Sequence changes in an 89-residue minibinder against a DUF3240 domain-containing protein

The target is a DUF3240 domain-containing protein from unclassified Methylophaga, and the sequence used may be a single domain of it. The starting design is a strand-rich minibinder. It has no reliably predicted position on the target, so none of its residues can be assigned a contact. Structures and effects alike are computed, not measured: each sequence change is judged by how a structure prediction model scores the resulting interface. In the paragraphs below, each variant is compared with the parent sequence, meaning the best design so far, and target residues are always labelled as such.

Target sequence: MNKCLLTIIAVPKIEDVLVDWLLNRPDITGFTSLSASGHGTGHEMSVSEQVTGRRKQIALWIELEQNLAEAVITGLEEDFQNTGIHYWLMPLLKSGSI
Starting design: SVTVEVRLPRELRGYDYRVTYQARELPDGRRSYLVIVIVDDPDGVRRLFWQLDEVATPDGPEVVVKKVLDSDGDEIPLDELDAEVTIRR

Predicted structure:
């Protein structure tokens, strides 16, 4: 039993498509979407973002089994390569519902 | 099963491409589709994201394009789009 948190960072413009893509997967039952700000300098920042140093982003938090997370990552790499998505996978020591 | 047919923009015809798709059932029982067209352009890989919904018509269900996005997530106006995706069941 290897529950993980898959975090996906994406530009807000593709949120609708990305959420749709995730919900069409049989192994995804739900996830949380968050508004986020990225900090730093980058070539893909808008003029406003370059002035403030803040990149508008969304974060998706998906709790799932590690093997399923790896399948999702493979699908992201196939379907969303070069769209500016970043991701990481973190093990969960414990998770549950009450 | 589902058949996806693609007509690429004129400047991209002749390049290799591949298509992936996903389908889900809407609450009212009609289907929604996400089609991703991936074109191998010499200048790099390009993607178009097509969101399509099944709608009822007098002649039966018909699949229509709702939105198309480019690789950067920018919406391409449908009246400016030189491309087509058709879904057949």
């Amino acid at each position: 039993m290897n529950k993980c948190l898959l975090t996906i960072i994406a530009v807000p413009k593709i949120e609708d498509v990305l959420v749709d893509w995730l919900l069409n997967r049989p192994d995804i039952t739900g996830f949380t979407s968050l508004s986020a700000s990225g900090h730093g300098t980058g070539h893909e920042m808008s003029v406003s973002e370059q002035v403030t140093g803040r990149r508008k982003q969304i974060a998706l938090w998906i709790e799932l089994e590690q093997n399923l997370a790896e399948a999702v990552i493979t699908g992201l790499e196939e379907d969303f390569q070069n769209t500016g998505i970043h991701y990481w996978l973190m093990p969960l020591l414990k998770s549950g519902s009450i | 099963s589902v058949t996806v047919e693609v007509r690429l923009p004129r400047e991209l015809r002749g390049y290799d491409y591949r298509v992936t798709y996903q389908a889900r059932e809407l609450p009212d029982g009609r289907r929604s589709y996400l089609v991703i067209v991936i074109v191998d352009d010499p200048d790099g890989v390009r993607r178009l994201f097509w969101q399509l919904d099944e709608v009822a018509t007098p002649d039966g269900p018909e699949v229509v394009v709702k939105k198309v996005l480019d690789s950067d997530g920018d919406e391409i106006p449908l009246d400016e789009l030189d491309a087509e995706v058709t879904i057949r069941r």

1. The first variant combines Leu34Ala on strand 3 with Arg47Asn on strand 4. What the old residues touch is unknown, because the parent sequence has no dependable pose. The modelled interface deteriorates, and the parent sequence is kept. The variant has no trustworthy pose either, so contacts cannot explain the result. Both swaps shorten a side chain, and Arg47Asn also removes a positive charge, which may contribute.

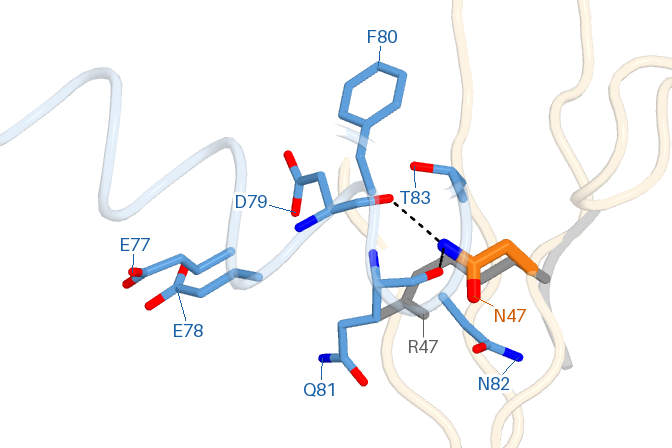
Close-up of Arg47Asn, with the old side chain gray, the new one orange and target residues Glu77, Glu78, Asp79, Phe80, Gln81, Asn82 and Thr83 blue. Throughout, dashed lines are the polar contacts of just the one model drawn; only those that persist from model to model count as bonds in the text.

2. Val45Ile + Phe49Leu changes two hydrophobic residues on strand 4, again from a parent sequence without assignable contacts. This variant is inferior by the score and is not carried forward. Its own placement remains uncertain. Phe49Leu gives up an aromatic ring while staying hydrophobic, but the model shows no contact that would tie this to the outcome.

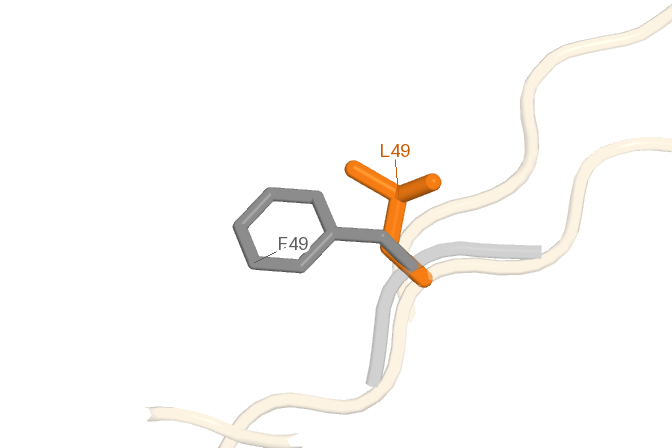
Close-up of Phe49Leu, with the old binder laid onto the new pose and no target residue close enough to be drawn.

3. Ile38His is a single swap on strand 3, replacing a hydrophobic side chain whose contacts are still undefined. It is predicted to be advantageous and becomes the parent sequence. The complex now has a confident pose, in which His38 rests against target Asp79. A polar side chain that can carry positive charge probably suits this acidic residue better than isoleucine does.

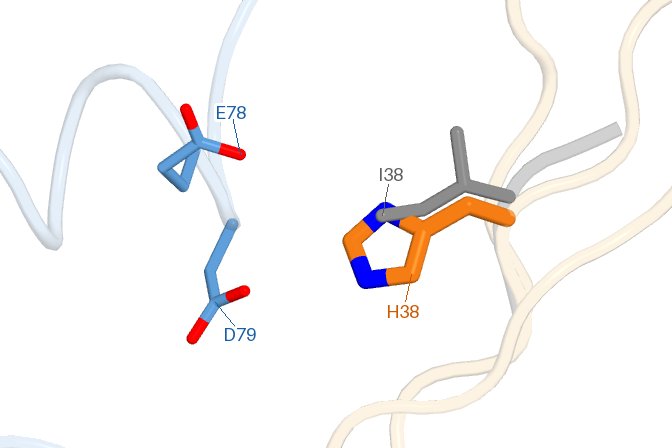
Close-up of Ile38His, with target residues Glu78 and Asp79 drawn.

4. Gln51His + Gly73Asp alters strand 4 and a loop. In the parent sequence, Gln51 makes slight contact with target Asp16 and Asp20, and Gly73 lies at the edge of target Lys13. The variant is predicted to bind far worse, so the parent sequence stays. The confident pose is lost. An acidic residue near Lys13 might have been expected to help, and the contacts do not show why the pair fails.

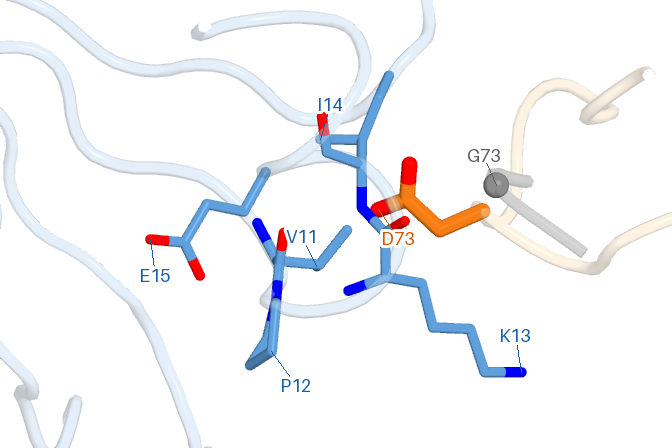
Close-up of Gly73Asp, with the variant laid onto the earlier design's pose and target residues Val11, Pro12, Lys13, Ile14 and Glu15 drawn.

5. Thr20Val + Leu34Phe + Phe49Leu + Asp74Glu touches four contact positions. Thr20 hydrogen-bonds to target Asp79, Leu34 lies against Val17 and Trp21, Phe49 covers Ile14, Val17 and Phe80, and Asp74 forms a salt bridge with Lys13. Together the swaps are predicted to be severely damaging, and the parent sequence is retained. No dependable pose survives. Losing the ring at 49 and the hydroxyl at 20 may both matter, but the variant cannot separate them.

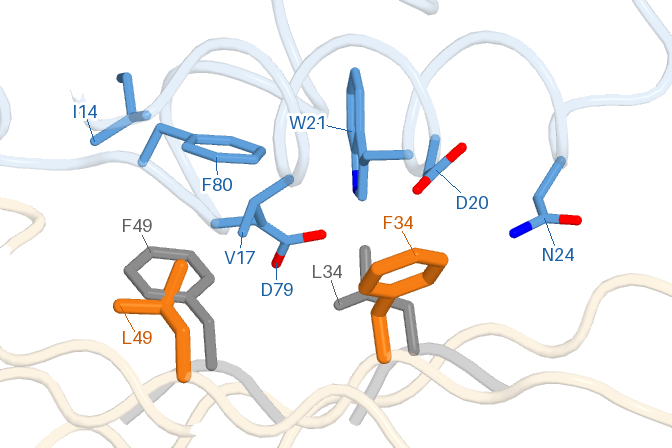
Close-up of Leu34Phe and Phe49Leu, with target residues Ile14, Val17, Asp20, Trp21, Asn24, Asp79 and Phe80 drawn.

6. In Ala23Val + Ile36Ala, the first residue, on strand 2, only grazes target Asn24, while the second, on strand 3, sits against target Asp79. The modelled interaction gets much weaker, and the parent sequence is unchanged. Neither new residue has a contact that can be trusted. The smaller alanine at 36 probably fills less space beside Asp79, though Ala23Val may share the blame.

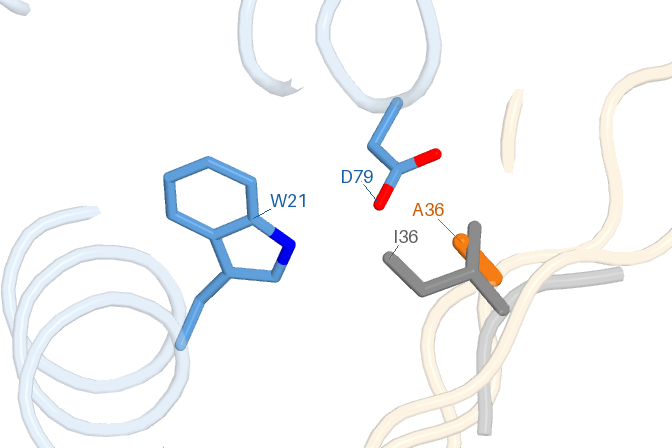
Close-up of Ile36Ala, with target residues Trp21 and Asp79 drawn.

7. Arg47Phe stands alone. Arg47 lies along target Asp79 and Gln81 and hydrogen-bonds to the backbone of both. By the score the variant is inferior, and the parent sequence remains in place. The pose is no longer confident. Phenylalanine has no side-chain group for hydrogen bonding, which likely costs the design its hold on this stretch.

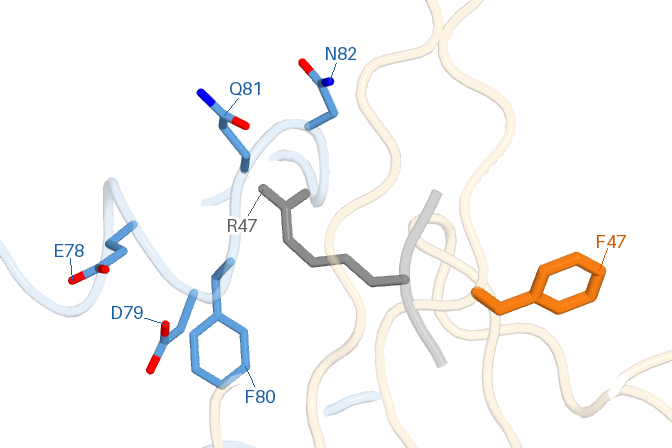
Close-up of Arg47Phe, with target residues Glu78, Asp79, Phe80, Gln81 and Asn82 drawn.

8. Phe49Tyr + Leu69Thr changes strands 4 and 5. Phe49 touches target Ile14, Val17 and Phe80, and Leu69 touches Val17. The modelled interface improves greatly, and this variant is the new parent sequence. Tyr49 keeps Val17 and Phe80 and adds a hydrogen bond to the backbone of Asp79; Thr69 still meets Val17. Elsewhere, His38 now hydrogen-bonds to Asp79 and Arg47 to the backbone of Glu78, while Arg18 loses its hydrogen bond there. Tyrosine's mix of ring and hydroxyl plausibly helps, though the two swaps are not tested apart.

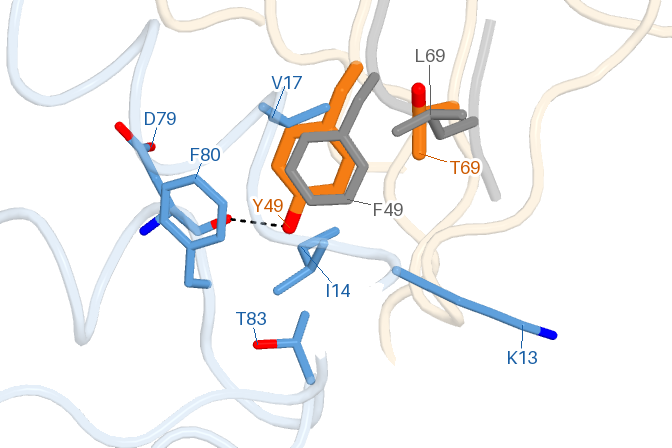
Close-up of Phe49Tyr and Leu69Thr, with target residues Lys13, Ile14, Val17, Asp79, Phe80 and Thr83 drawn.

9. Arg47Glu + Asp72Tyr returns to strand 4 and adds a loop swap. Arg47 hydrogen-bonds to the backbone of target Glu78 and Gln81 and lies against Asp79 and Gln81; Asp72 is at the margin of Lys13. Much worse binding is predicted, and the parent sequence holds. The confident pose disappears. A negative charge at 47 would face acidic Glu78 and Asp79, a likely source of repulsion, although Asp72Tyr cannot be excluded.

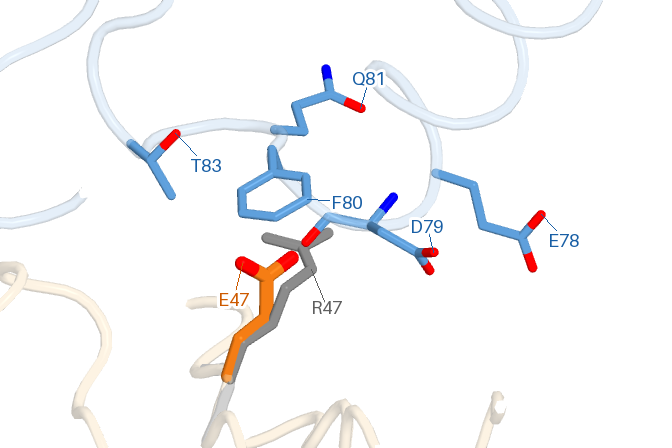
Close-up of Arg47Glu, with the variant laid onto the earlier design's pose and target residues Glu78, Asp79, Phe80, Gln81 and Thr83 drawn.

10. Ser32Arg + Arg47Lys pairs a strand 3 residue that has no steady target contact with Arg47, whose contacts are as in the previous paragraph. The variant is superior by the score and becomes the parent sequence. Arg32 just reaches target Asp20, an opposite charge that may favor it. Lys47 keeps Asp79 and the Glu78 backbone but drops Gln81. Gln22 gains a hydrogen bond to Asn24, whereas Thr20 and His38 lose theirs to Asp79.

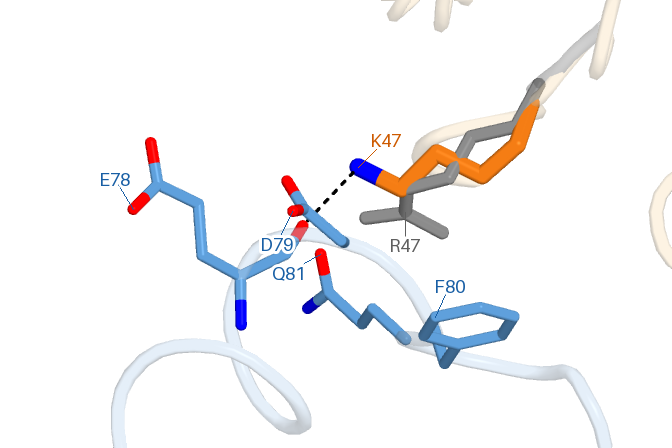
Close-up of Arg47Lys, with target residues Glu78, Asp79, Phe80 and Gln81 drawn.

11. Four swaps come together in Arg32Lys + Leu34Ile + Tyr49Lys + Gln51Asn. Arg32 skims target Asp20, Leu34 covers Trp21, Tyr49 touches Ile14, Val17 and Phe80 and hydrogen-bonds to the Asp79 backbone, and Gln51 hydrogen-bonds to Asp16 and Asp20. The modelled interaction becomes far weaker, leaving the parent sequence as it was. No reliable pose remains. Lysine at 49 brings charge and no ring to a largely hydrophobic patch, a probable but unisolated cause.

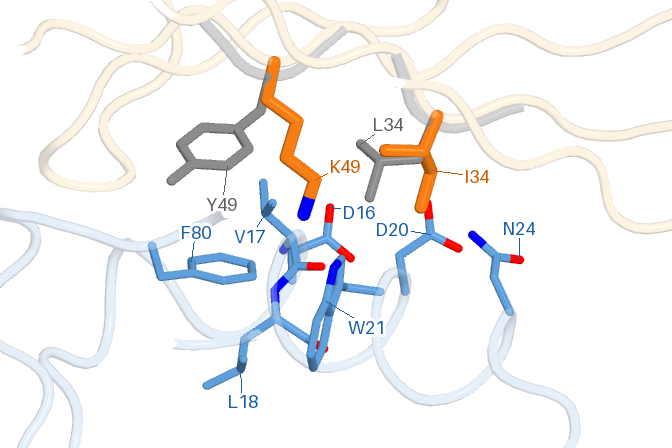
Close-up of Tyr49Lys and Leu34Ile, with the variant laid onto the earlier design's pose and target residues Asp16, Val17, Leu18, Asp20, Trp21, Asn24 and Phe80 drawn.

12. Ala23Ser + Lys47Tyr + Asp53Glu + Pro61Phe is the next variant. Ala23 grazes target Asn24, Lys47 touches Asp79 and hydrogen-bonds to the Glu78 backbone, and residues 53 and 61 have no steady target contact. The set is predicted to be advantageous and is carried forward as the parent sequence. Tyr47 spans Glu78, Asp79, Phe80 and Gln81, with hydrogen bonds to the backbone of Glu78 and Gln81. Arg32 now forms a salt bridge with Asp20. The other three positions keep their contacts or lack of them, so the larger, aromatic Tyr47 is a likely contributor, not a proven one.

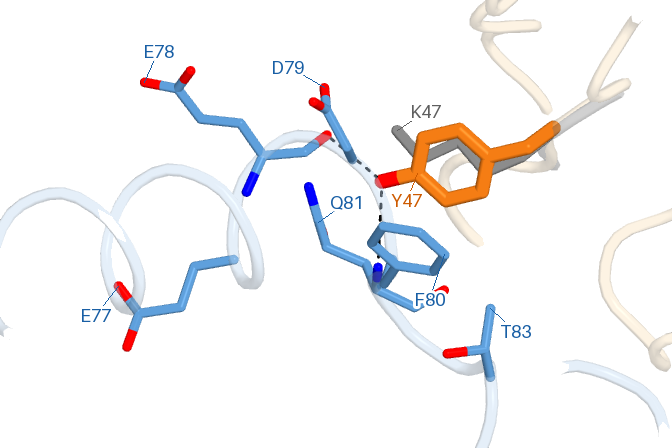
Close-up of Lys47Tyr, with target residues Glu77, Glu78, Asp79, Phe80, Gln81 and Thr83 drawn.

13. Gln22Met + Leu34Phe + Tyr47Met + Lys67His alters four contacting residues. Gln22 touches target Trp21 and Asn24 and hydrogen-bonds to both, Leu34 covers Trp21, Tyr47 has the contacts just described, and Lys67 pairs with Asp16. The modelled interface deteriorates sharply, and the parent sequence is kept. The pose persists, and Phe34 even reaches Val17, Asp20 and Trp21. However, Met22 and Met47 cannot replace the lost side-chain hydrogen bonds, His67 misses Asp16, and the Arg32 salt bridge goes. These polar losses probably outweigh the added hydrophobic contact.

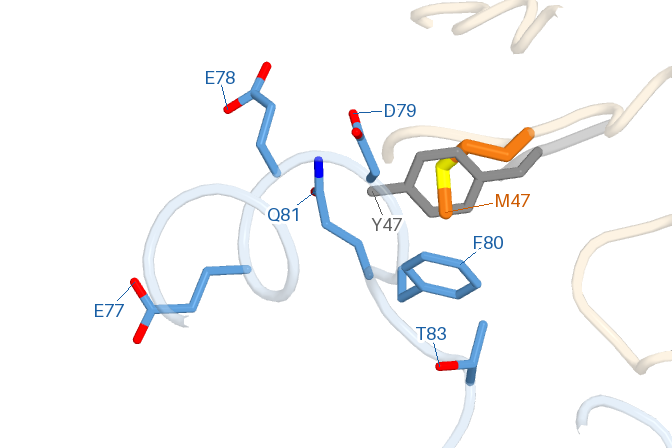
Close-up of Tyr47Met, with target residues Glu77, Glu78, Asp79, Phe80, Gln81 and Thr83 drawn.

14. Arg31Phe + Tyr47Arg swaps a strand 3 residue without steady target contact and again replaces Tyr47. The variant is predicted to be tolerated, scoring about the same, and the parent sequence stays. Arg47 keeps target Asp79 and Gln81 but loses Glu78 and Phe80. Thr20 and His38 regain hydrogen bonds to Asp79, while Arg32 lets go of Asp20. These gains and losses may roughly cancel.

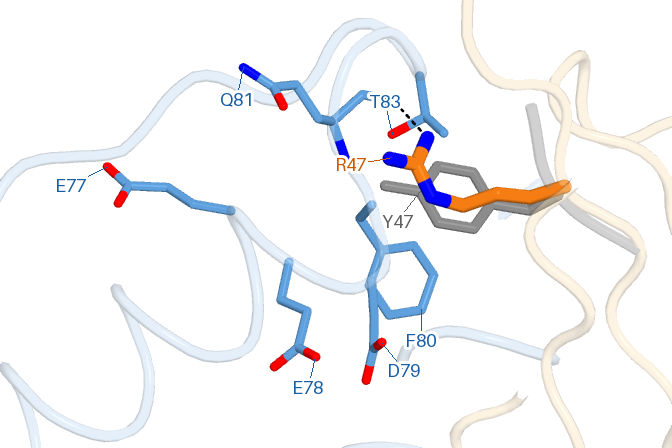
Close-up of Tyr47Arg, with target residues Glu77, Glu78, Asp79, Phe80, Gln81 and Thr83 drawn.

15. Tyr49His + Asp74His affects strand 4 and a loop. Tyr49 covers target Ile14, Val17 and Phe80 and hydrogen-bonds to the Asp79 backbone; Asp74 forms a salt bridge with Lys13. The pair is predicted to be highly damaging, and the parent sequence is not replaced. The pose is no longer dependable. Asp74His removes the negative charge that pairs with Lys13, a plausible part of the loss alongside Tyr49His.

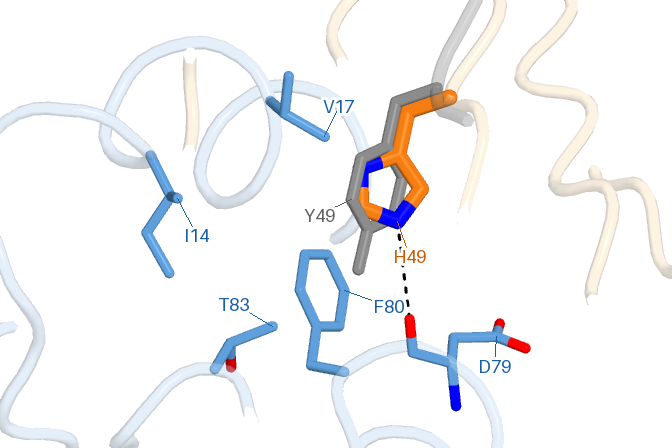
Close-up of Tyr49His, with target residues Ile14, Val17, Asp79, Phe80 and Thr83 drawn.

16. The last variant is Gln22Glu + Ser23Leu + Val45Leu + Tyr47Phe. Gln22 and Tyr47 have the contacts given above, Ser23 brushes target Asn24, and Val45 lightly meets Gln81 and Asn82. Far worse binding is predicted, so the parent sequence stands. No confident pose is left. Tyr47Phe keeps the ring but loses the hydroxyl, which may matter here as hydrogen bonding at 47 is lost; the other swaps may also contribute.

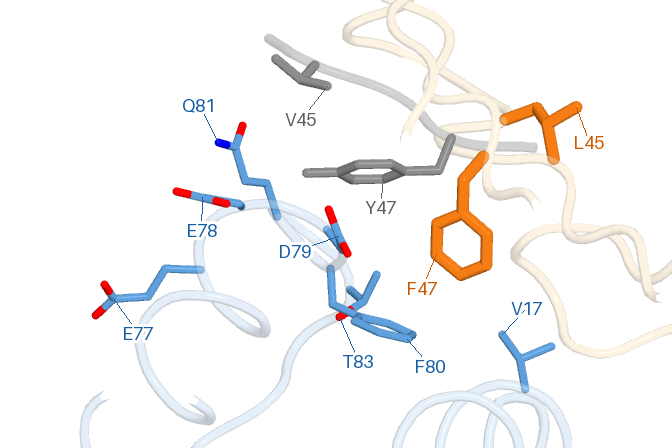
Close-up of Tyr47Phe and Val45Leu, with target residues Val17, Glu77, Glu78, Asp79, Phe80, Gln81 and Thr83 drawn.

The best design overall is the variant from paragraph 12, predicted to bind far better than the starting design and with a confident modelled interface.

Final design: SVTVEVRLPRELRGYDYRVTYQSRELPDGRRRYLVIVHVDDPDGVRYLYWQLEEVATPDGFEVVVKKVTDSDGDEIPLDELDAEVTIRR

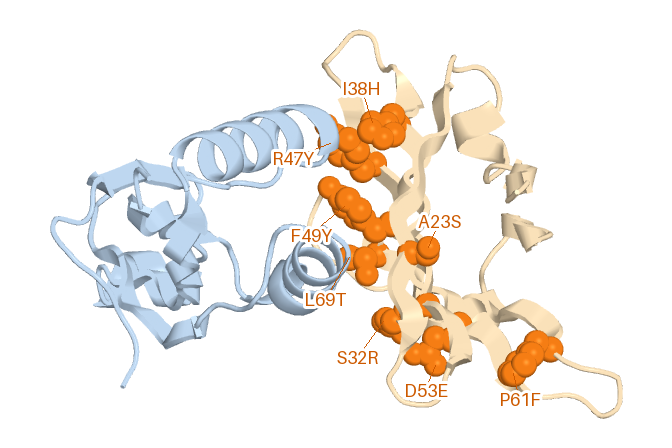
The whole final complex, with the target pale blue, the binder pale orange and the side chains that differ from the start shown as orange spheres.

The predictions favor a binder that combines aromatic, hydrophobic and charged contacts. Position 47 wants a side chain that can hydrogen-bond along target residues 78 to 81: tyrosine, arginine and lysine all appear in well-scored designs, phenylalanine fails alone and in combination, and glutamate is best avoided beside Glu78 and Asp79. Position 49 favors tyrosine, which covers Val17 and Phe80 and also hydrogen-bonds; leucine, lysine and histidine appear only in losing combinations. At 38, histidine against Asp79 is supported by a single swap. Leucine at 34 and isoleucine at 36 supply hydrophobic bulk near Trp21 and Asp79, and their replacements occur only in weaker variants.

Around these, charge should complement the target: Arg24 and Arg32 pair with Asp20, Lys67 with Asp16, and Asp74 with Lys13. Gln22 and Gln51 add polar contacts with Trp21 and Asn24, and with Asp16 and Asp20. Arg24 is never varied, and most of the other positions change only in company, so their individual weight remains uncertain.